Researcher: A phenylalanine is the lone aromatic residue at this site on the target, an SRPBCC family protein from Acidobacteriaceae. The binder is a 69-residue helical minibinder.

Target: MSLQTVTRAAESDLEPIEIYKVLADVSNLPRWAPAFADSIESTDKTHFRVTKNGDSFDMELFLHPAALAVDYIREMADHRRGGAYIRVTPRPLGGSAVIITVPIAPTTNESDVAKVLEQELAEIIRLTRP

Starting binder: SIEELIFAVVYMLMFASDPEEFDKLIDYLKKELKEAEDNGESDEVIEPLKKMIKEVEQQKKEFKEYLKQ

Modelled complex:
Amino acid sequence: MSLQTVTRAAESDLEPIEIYKVLADVSNLPRWAPAFADSIESTDKTHFRVTKNGDSFDMELFLHPAALAVDYIREMADHRRGGAYIRVTPRPLGGSAVIITVPIAPTTNESDVAKVLEQELAEIIRLTRP
Amino acid sequence: SIEELIFAVVYMLMFASDPEEFDKLIDYLKKELKEAEDNGESDEVIEPLKKMIKEVEQQKKEFKEYLKQ
């Protein structure tokens, strides 16, 4: 199956490490991605269970702290990999860019996904602010 | 909120792996639409539900065509 992706980015004056810390703690997902998760249960250091609207599924967490990168990966029933790949980039004059890339199915409406990502980026920034 | 419900359906469409998942979403949305209509909800709730039902129905057709390849 050929996959497409959708990418969105947002900038802020927030410190890169502070954004990474919010993303690296999966218990924050219901706070910035409530459409994706009602609750999170960590099953071990690299695995967690998402519950949304009474349905549950498992995901894997990949942390790359030196690169300020966080991947939330779901293996589908047919072994396709879905999820989100998130990167935080320091800006030269201070602050950060936060970038989310998600793979999509060929039938997915790209503009609908883009709106979800833009809202989530705004919530990540809001949640990170003191 | 209606926006959160719509975004949750968008997520479910991204992860759908068989045609039956689309049917489940359509049934869920039709149930939500009926409840909203019965409760006298405004067009700000009803119209997005109607639009999303059409979108899921269209994506189901495209998914079935994709599976034939």
């Amino acid at each position: 199956m050929s996959l497409q992706t959708v990418t969105r980015a947002a900038e802020s004056d927030l410190e890169p490490i502070e954004i990474y810390k919010v993303l690296a703690d999966v218990s924050n997902l219901p706070r910035w991605a409530p459409a994706f998760a009602d609750s999170i249960e960590s099953t071990d250091k690299t695995h967690f269970r998402v519950t949304k609207n009474g349905d549950s599924f498992d995901m894997e967490l990949f942390l790359h702290p030196a690169a300020l990168a966080v991947d939330y990966i779901r293996e589908m029933a047919d072994h396709r990999r879905g999820g989100a790949y998130i990167r935080v980039t320091p800006r030269p004059l201070g602050g950060s860019a936060v970038i989310i890339t998600v793979p999509i199915a060929p039938t997915t409406n790209e503009s609908d996904v883009a709106k979800v990502l833009e809202q989530e980026l705004a919530e990540i920034i809001r949640l990170t602010r003191p | 909120s209606i926006e959160e419900l719509i975004f949750a359906v968008v997520y479910m469409l991204m992860f759908a792996s068989d045609p039956e998942e689309f049917d489940k979403l359509i049934d869920y949305l039709k149930k939500e639409l009926k409840e909203a209509e019965d409760n006298g909800e405004s067009d700000e709730v009803i119209e997005p539900l109607k639009k999303m039902i059409k979108e899921v129905e269209q994506q189901k057709k495209e998914f079935k065509e994709y599976l034939k390849q």

Modeller: Every structure and effect on binding here is computed, so treat each as a plausible estimate rather than a measurement.

Researcher: What does p.Tyr11Ala + p.Leu13Ala do in the binder's first helix?

Modeller: It is predicted to impair binding severely. Tyr11 lies against target Ala35, Phe36 and Val116 and hydrogen-bonds to target Glu120, while Leu13 only grazes target Thr108. The variant cannot be placed reliably. Alanine offers neither ring nor hydroxyl, though the two mutations' effects are not separated.

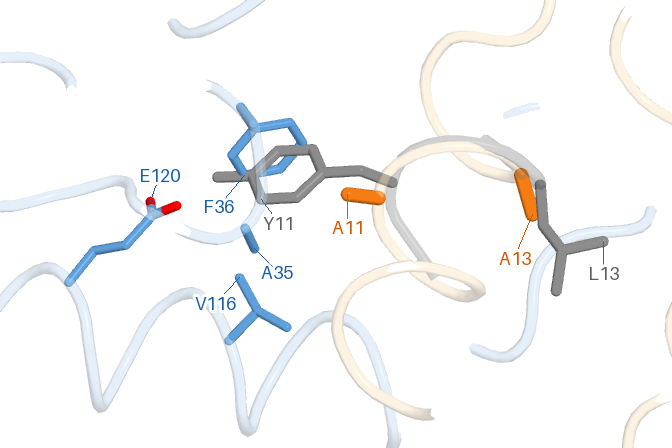
p.Tyr11Ala + p.Leu13Ala, with old side chains gray, new ones orange, and target Ala35, Phe36, Val116 and Glu120 blue. Here and below, any dashes link polar atoms that lie close in one sampled model; only those that persist from model to model count as bonds in the text.

Researcher: And p.Tyr11Gln + p.Tyr66Trp?

Modeller: That scores far below the start, with no dependable binding geometry. Glutamine can hydrogen-bond but lacks tyrosine's flat packing surface. Tyr66, in the third helix, rests on target Pro106, so enlarging it may also matter.

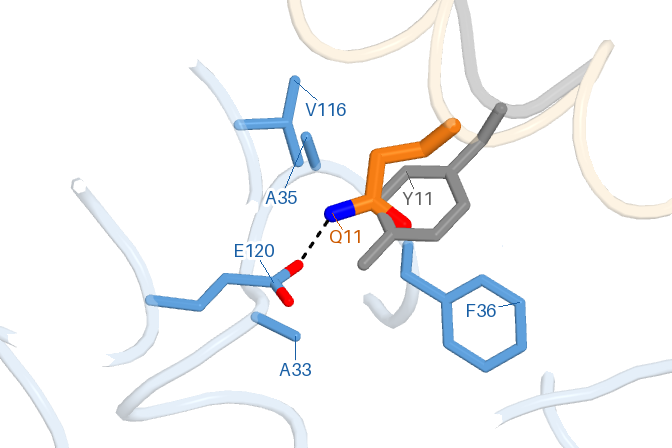
p.Tyr11Gln beside target Ala35, Phe36, Val116 and Glu120.

Researcher: What about p.Tyr11His alone?

Modeller: It is predicted to bind far more weakly, and its placement is uncertain. Histidine is aromatic, but probably too short and polar to cover the target's hydrophobic patch while reaching its Glu120.

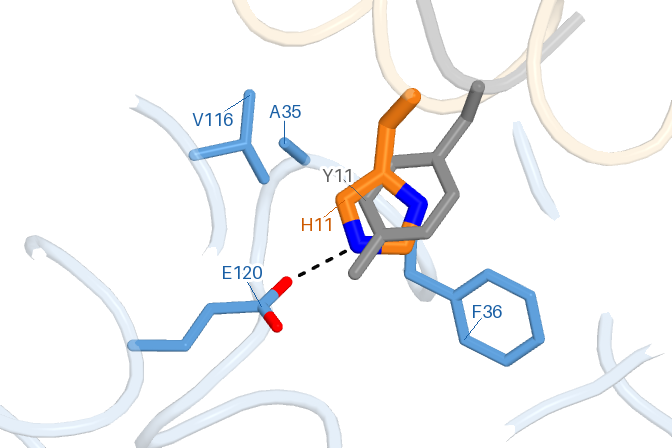
p.Tyr11His beside target Ala35, Phe36, Val116 and Glu120.

Researcher: How does p.Ser17Arg fare, in the loop after the first helix?

Modeller: It scores far below the start. Serine brushes target Ala77 and Arg80, whereas arginine yields no trustworthy arrangement. Bulk or positive charge near that target arginine could be responsible.

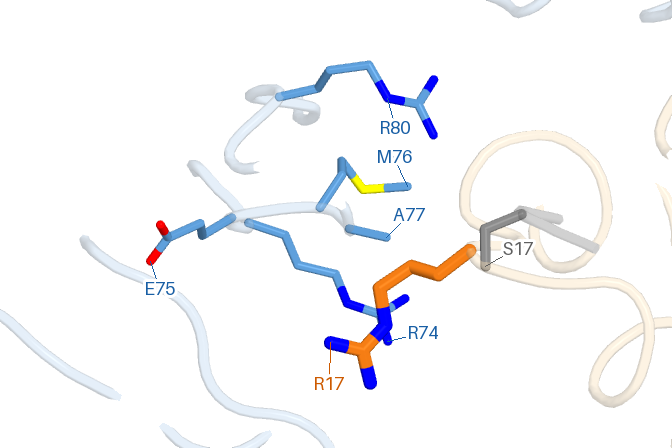
p.Ser17Arg near target Arg74, Met76, Ala77 and Arg80.

Researcher: And p.Gln59His in the third helix?

Modeller: This mutation is predicted to impair binding greatly. Gln59 sits against target Thr107. A rigid ring may fit there less well, but the complex is too uncertain to show why.

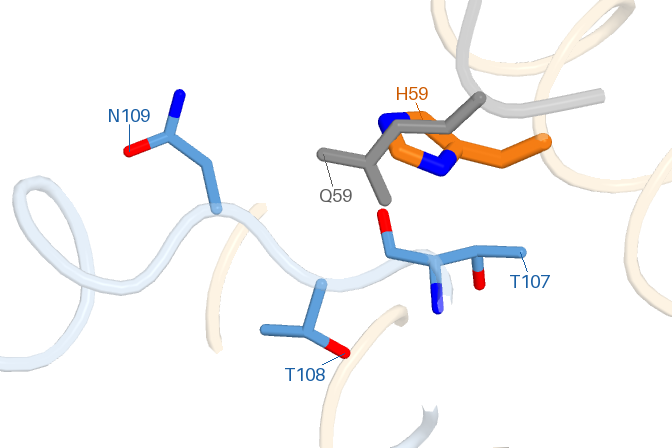
p.Gln59His near target Thr107, Thr108 and Asn109.

Researcher: What about p.Phe15Tyr, at the end of the first helix?

Modeller: It is predicted to improve binding and becomes the current lead. The ring stays against target Met76 and Gly82 but leaves target Phe36, and binder Tyr11 loses its packing on target Glu120. Tyr15 gains hydrogen bonds involving backbone atoms with target Arg80 and Gly83, suggesting that this spot has room for a polar tip.

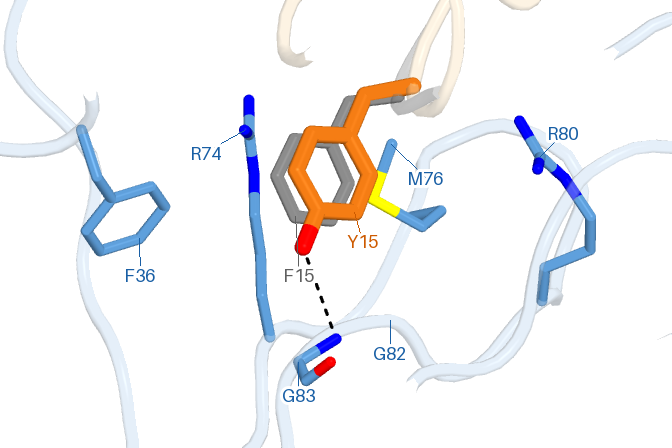
p.Phe15Tyr among target Phe36, Met76, Arg80, Gly82 and Gly83.

Researcher: On that lead, what does p.Glu4Leu + p.Ser17Glu do?

Modeller: The variant is predicted to bind more tightly, and both mutations are kept. Early in the first helix, Leu4 retains contact with target Pro34 and Ala35, giving up a salt bridge to target Lys52 but removing a negative charge near target Asp38. Position 17 trades contact with target Asp78 for packing on target Met76 and a hydrogen bond to the target's Ala77 backbone.

Binder Met14 and Ala16 gain backbone hydrogen bonds to target Arg81, while Met14 loses one to target Arg80 and Tyr15 releases target Gly82 and Gly83. Neither mutation can be credited alone.

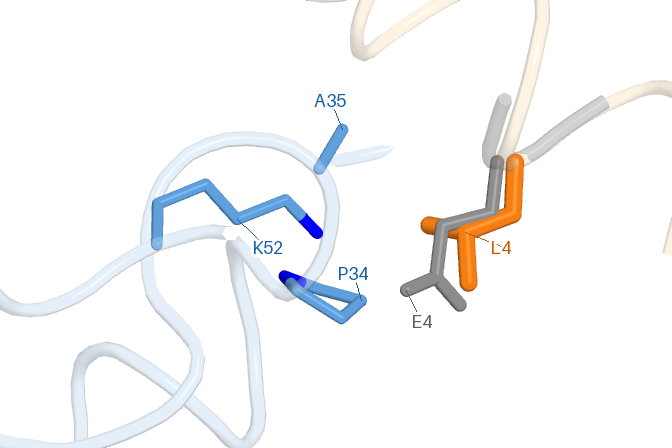
p.Glu4Leu beside target Pro34, Ala35 and Lys52.

Researcher: And p.Leu4Lys + p.Glu55Tyr?

Modeller: It scores far below the current lead and has no reliable placement. Lysine brings charge to a nonpolar contact, and tyrosine replaces a third-helix glutamate that hydrogen-bonds to target Asn109. Either could be costly.

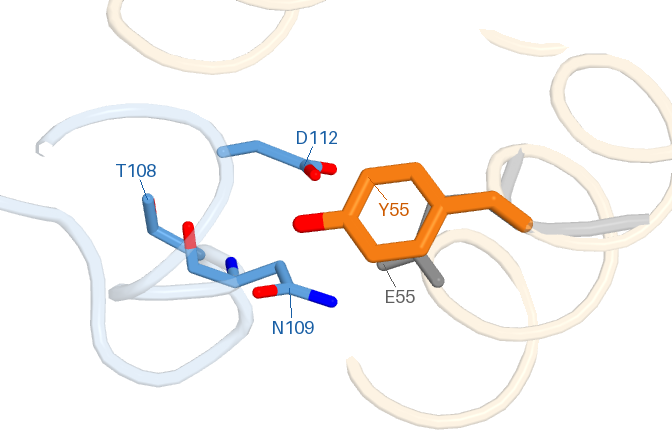
p.Glu55Tyr, laid onto the earlier design's pose, near target Thr108, Asn109 and Asp112.

Researcher: What does p.Val10Ile do, midway along the first helix?

Modeller: It scores about level with the current lead, so valine stays. Both side chains touch target Asp112, Val113 and Val116. Elsewhere, gains and losses may cancel: binder Tyr15 regains its bond to target Gly83, for example, while the backbone bonds to target Arg81 disappear.

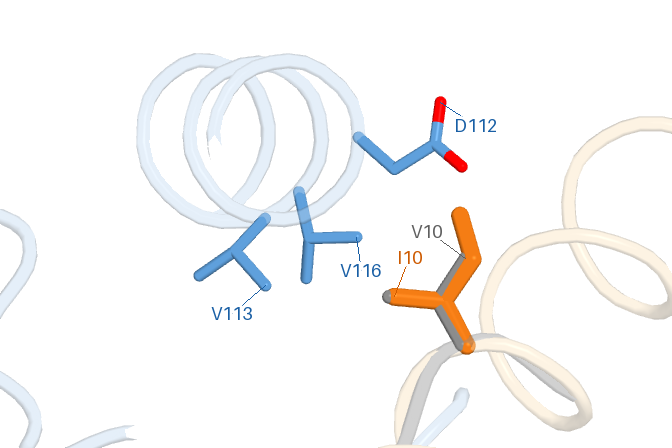
p.Val10Ile beside target Asp112, Val113 and Val116.

Researcher: And p.Met14Leu, one turn further along?

Modeller: That is predicted to improve binding and joins the current lead. Leucine keeps the backbone bond to target Arg81 and the packing on target Ile104, but loses target Val113, while binder Phe63 eases off target Thr107. These contacts don't explain the gain, although leucine's lower flexibility might help.

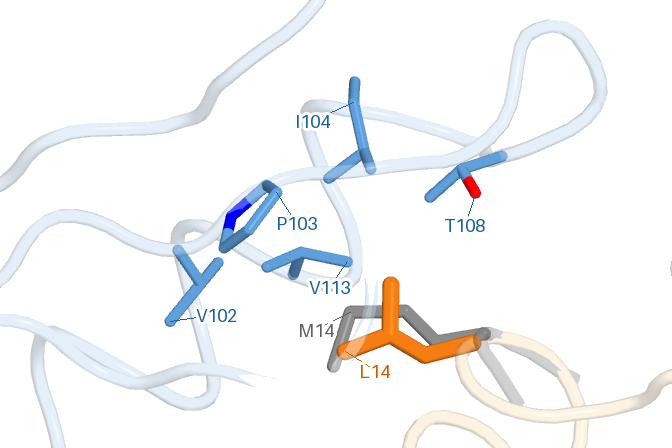
p.Met14Leu near target Pro103, Ile104 and Val113.

Researcher: What happens with p.Tyr15Leu?

Modeller: The variant is predicted to bind much more weakly. In the current lead, Tyr15 lies against target Phe36, Arg74 and Met76, and leucine reaches only the latter two. Tyrosine's earlier gain comes without the Phe36 contact, so ring shape and the hydroxyl may matter more than that one partner.

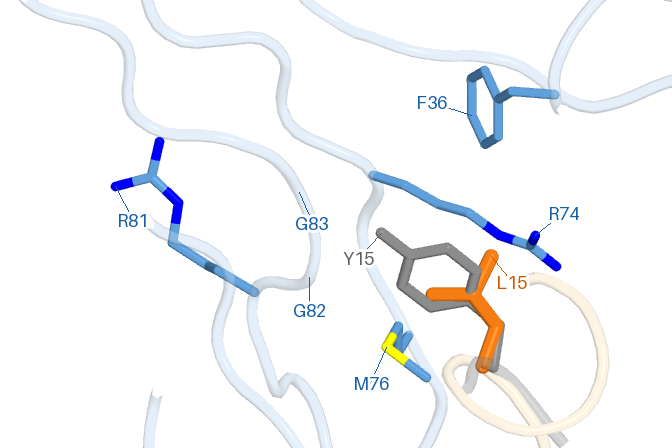
p.Tyr15Leu among target Phe36, Arg74 and Met76.

Researcher: And p.Leu67Met, near the end of the third helix?

Modeller: Predicted binding is essentially unchanged, and leucine stays. Neither side chain makes lasting contact with the target.

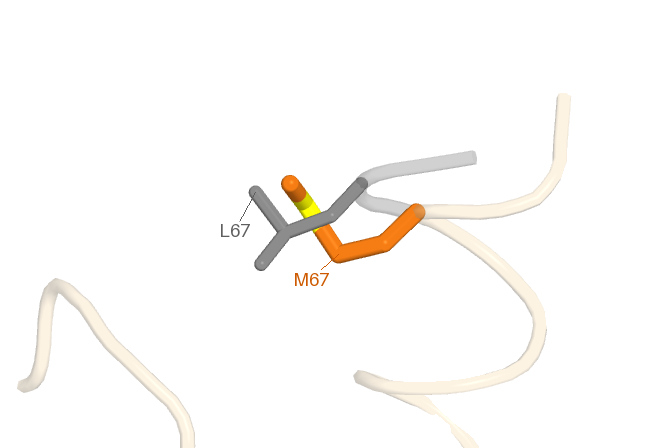
p.Leu67Met, with no target residue close enough to draw.

Researcher: What about p.Glu37Ile in the second helix?

Modeller: It scores on a par with the current lead and is not kept. Neither residue engages the target, and added packing between binder Glu17 and target Ala77 brings no evident benefit.

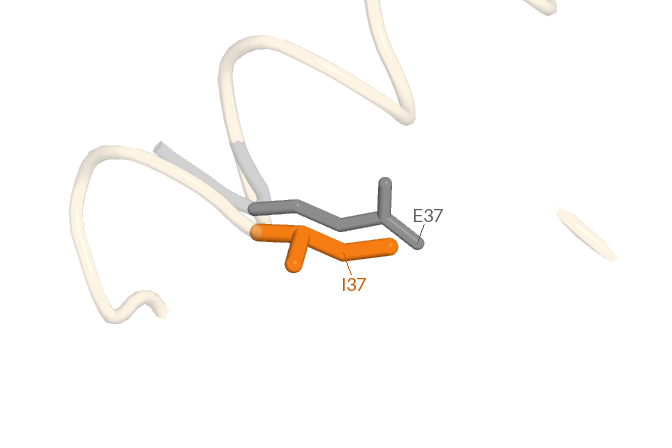
p.Glu37Ile, with no target residue within drawing range.

Researcher: How does p.Glu32Lys + p.Glu55Lys fare?

Modeller: The pair is predicted to impair binding. Position 32, in the second helix, stays off the interface. Lys55 turns a like-charge pairing with target Asp112 into a salt bridge, and binder Lys51 no longer sits near target Lys115. However, position 55 loses its hydrogen bond and packing with target Asn109, and binder Gln59 leaves target Thr107. Those losses may outweigh the better charge match, though Lys32 could contribute.

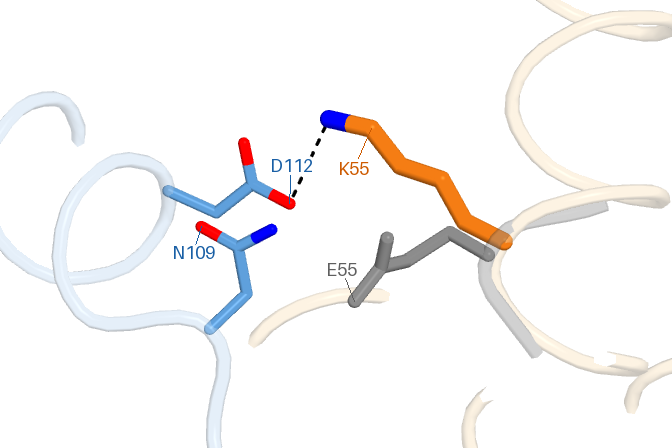
p.Glu55Lys beside target Asn109 and Asp112.

Researcher: And p.Ala8Thr + p.Asp27Ala?

Modeller: It scores about the same as the current lead, so neither is carried forward. First-helix position 8 exchanges target Ala35 for target Lys52, possibly an even trade. Second-helix position 27 has no persistent target contact either way.

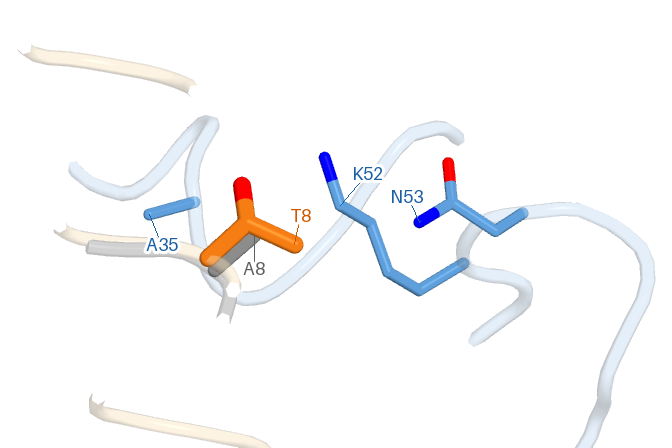
p.Ala8Thr near target Ala35, Lys52 and Asn53.

Researcher: What does p.Tyr15Trp + p.Phe63Tyr do?

Modeller: It is predicted to bind far more weakly. Tryptophan keeps tyrosine's partners and adds target Phe57, Met59, Gly82 and Gly83, while third-helix position 63 just skims target Thr107 with either ring. The contacts don't account for the drop. Tryptophan may be too bulky, but its effect is not isolated.

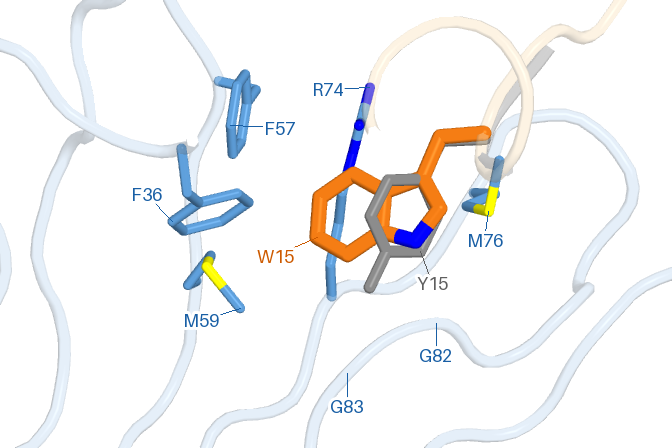
p.Tyr15Trp among target Phe36, Phe57, Met59, Arg74 and Met76.

Researcher: And p.Tyr11Trp + p.Gln59Tyr?

Modeller: That scores far below the current lead, without a credible bound arrangement. Tryptophan lacks the hydroxyl that bonds to target Glu120, and tyrosine adds bulk where glutamine meets target Thr107. Both positions are sensitive to single mutations, so either may be responsible.

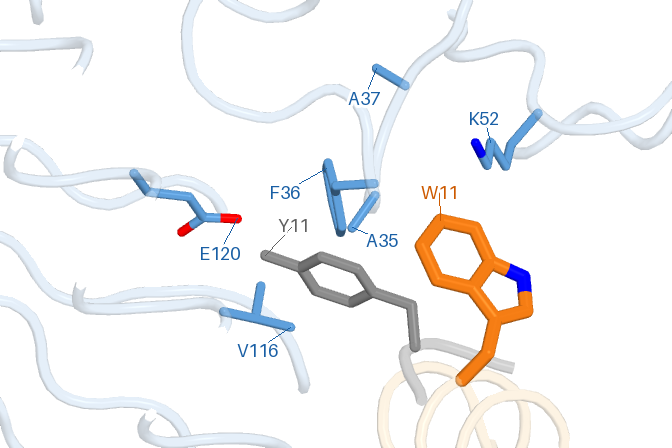
p.Tyr11Trp near target Ala35, Phe36, Val116 and Glu120.

Researcher: Which design comes out best overall?

Modeller: The one carrying p.Glu4Leu + p.Met14Leu + p.Phe15Tyr + p.Ser17Glu. It is predicted to bind far more tightly than the start, with a confidently modelled interface.

Final binder: SIELLIFAVVYMLLYAEDPEEFDKLIDYLKKELKEAEDNGESDEVIEPLKKMIKEVEQQKKEFKEYLKQ

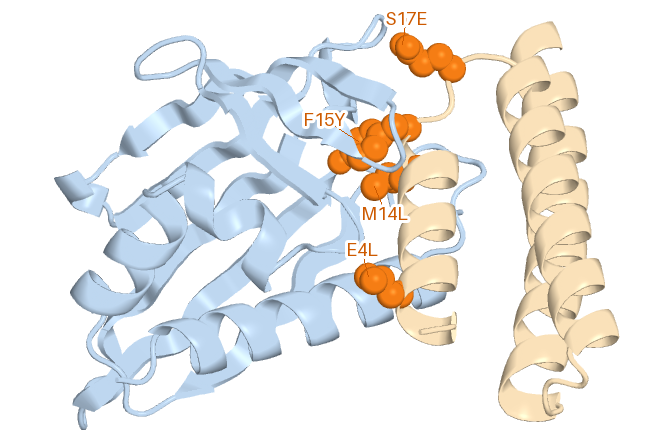
The final complex, with the target pale blue, the binder pale orange and side chains that differ from the start as orange spheres.

Researcher: So what does this target want from a binder?

Modeller: The predictions favor a largely hydrophobic first-helix face with two tyrosines. Tyr11 covers target Ala35, Phe36 and Val116 and bonds to target Glu120, while Tyr15 lies by target Arg74 and Met76. Around them, Leu14 meets target Ile104, position 10 accepts valine or isoleucine, and Phe7, never varied, rests on the target helix around Val116. Leu4 and Glu17 are favored as a pair, supplying nonpolar packing at one end and a hydrogen bond to target backbone at the other.

On the third helix, the predictions favor keeping polar Glu55 and Gln59 against target Asn109 and Thr107, and the mutations away from the interface show no gain. They argue against replacing Tyr11, against leucine and possibly tryptophan at 15, and against arginine at 17 or a ring at 59. Extra contacts or a new salt bridge do not by themselves ensure tighter predicted binding.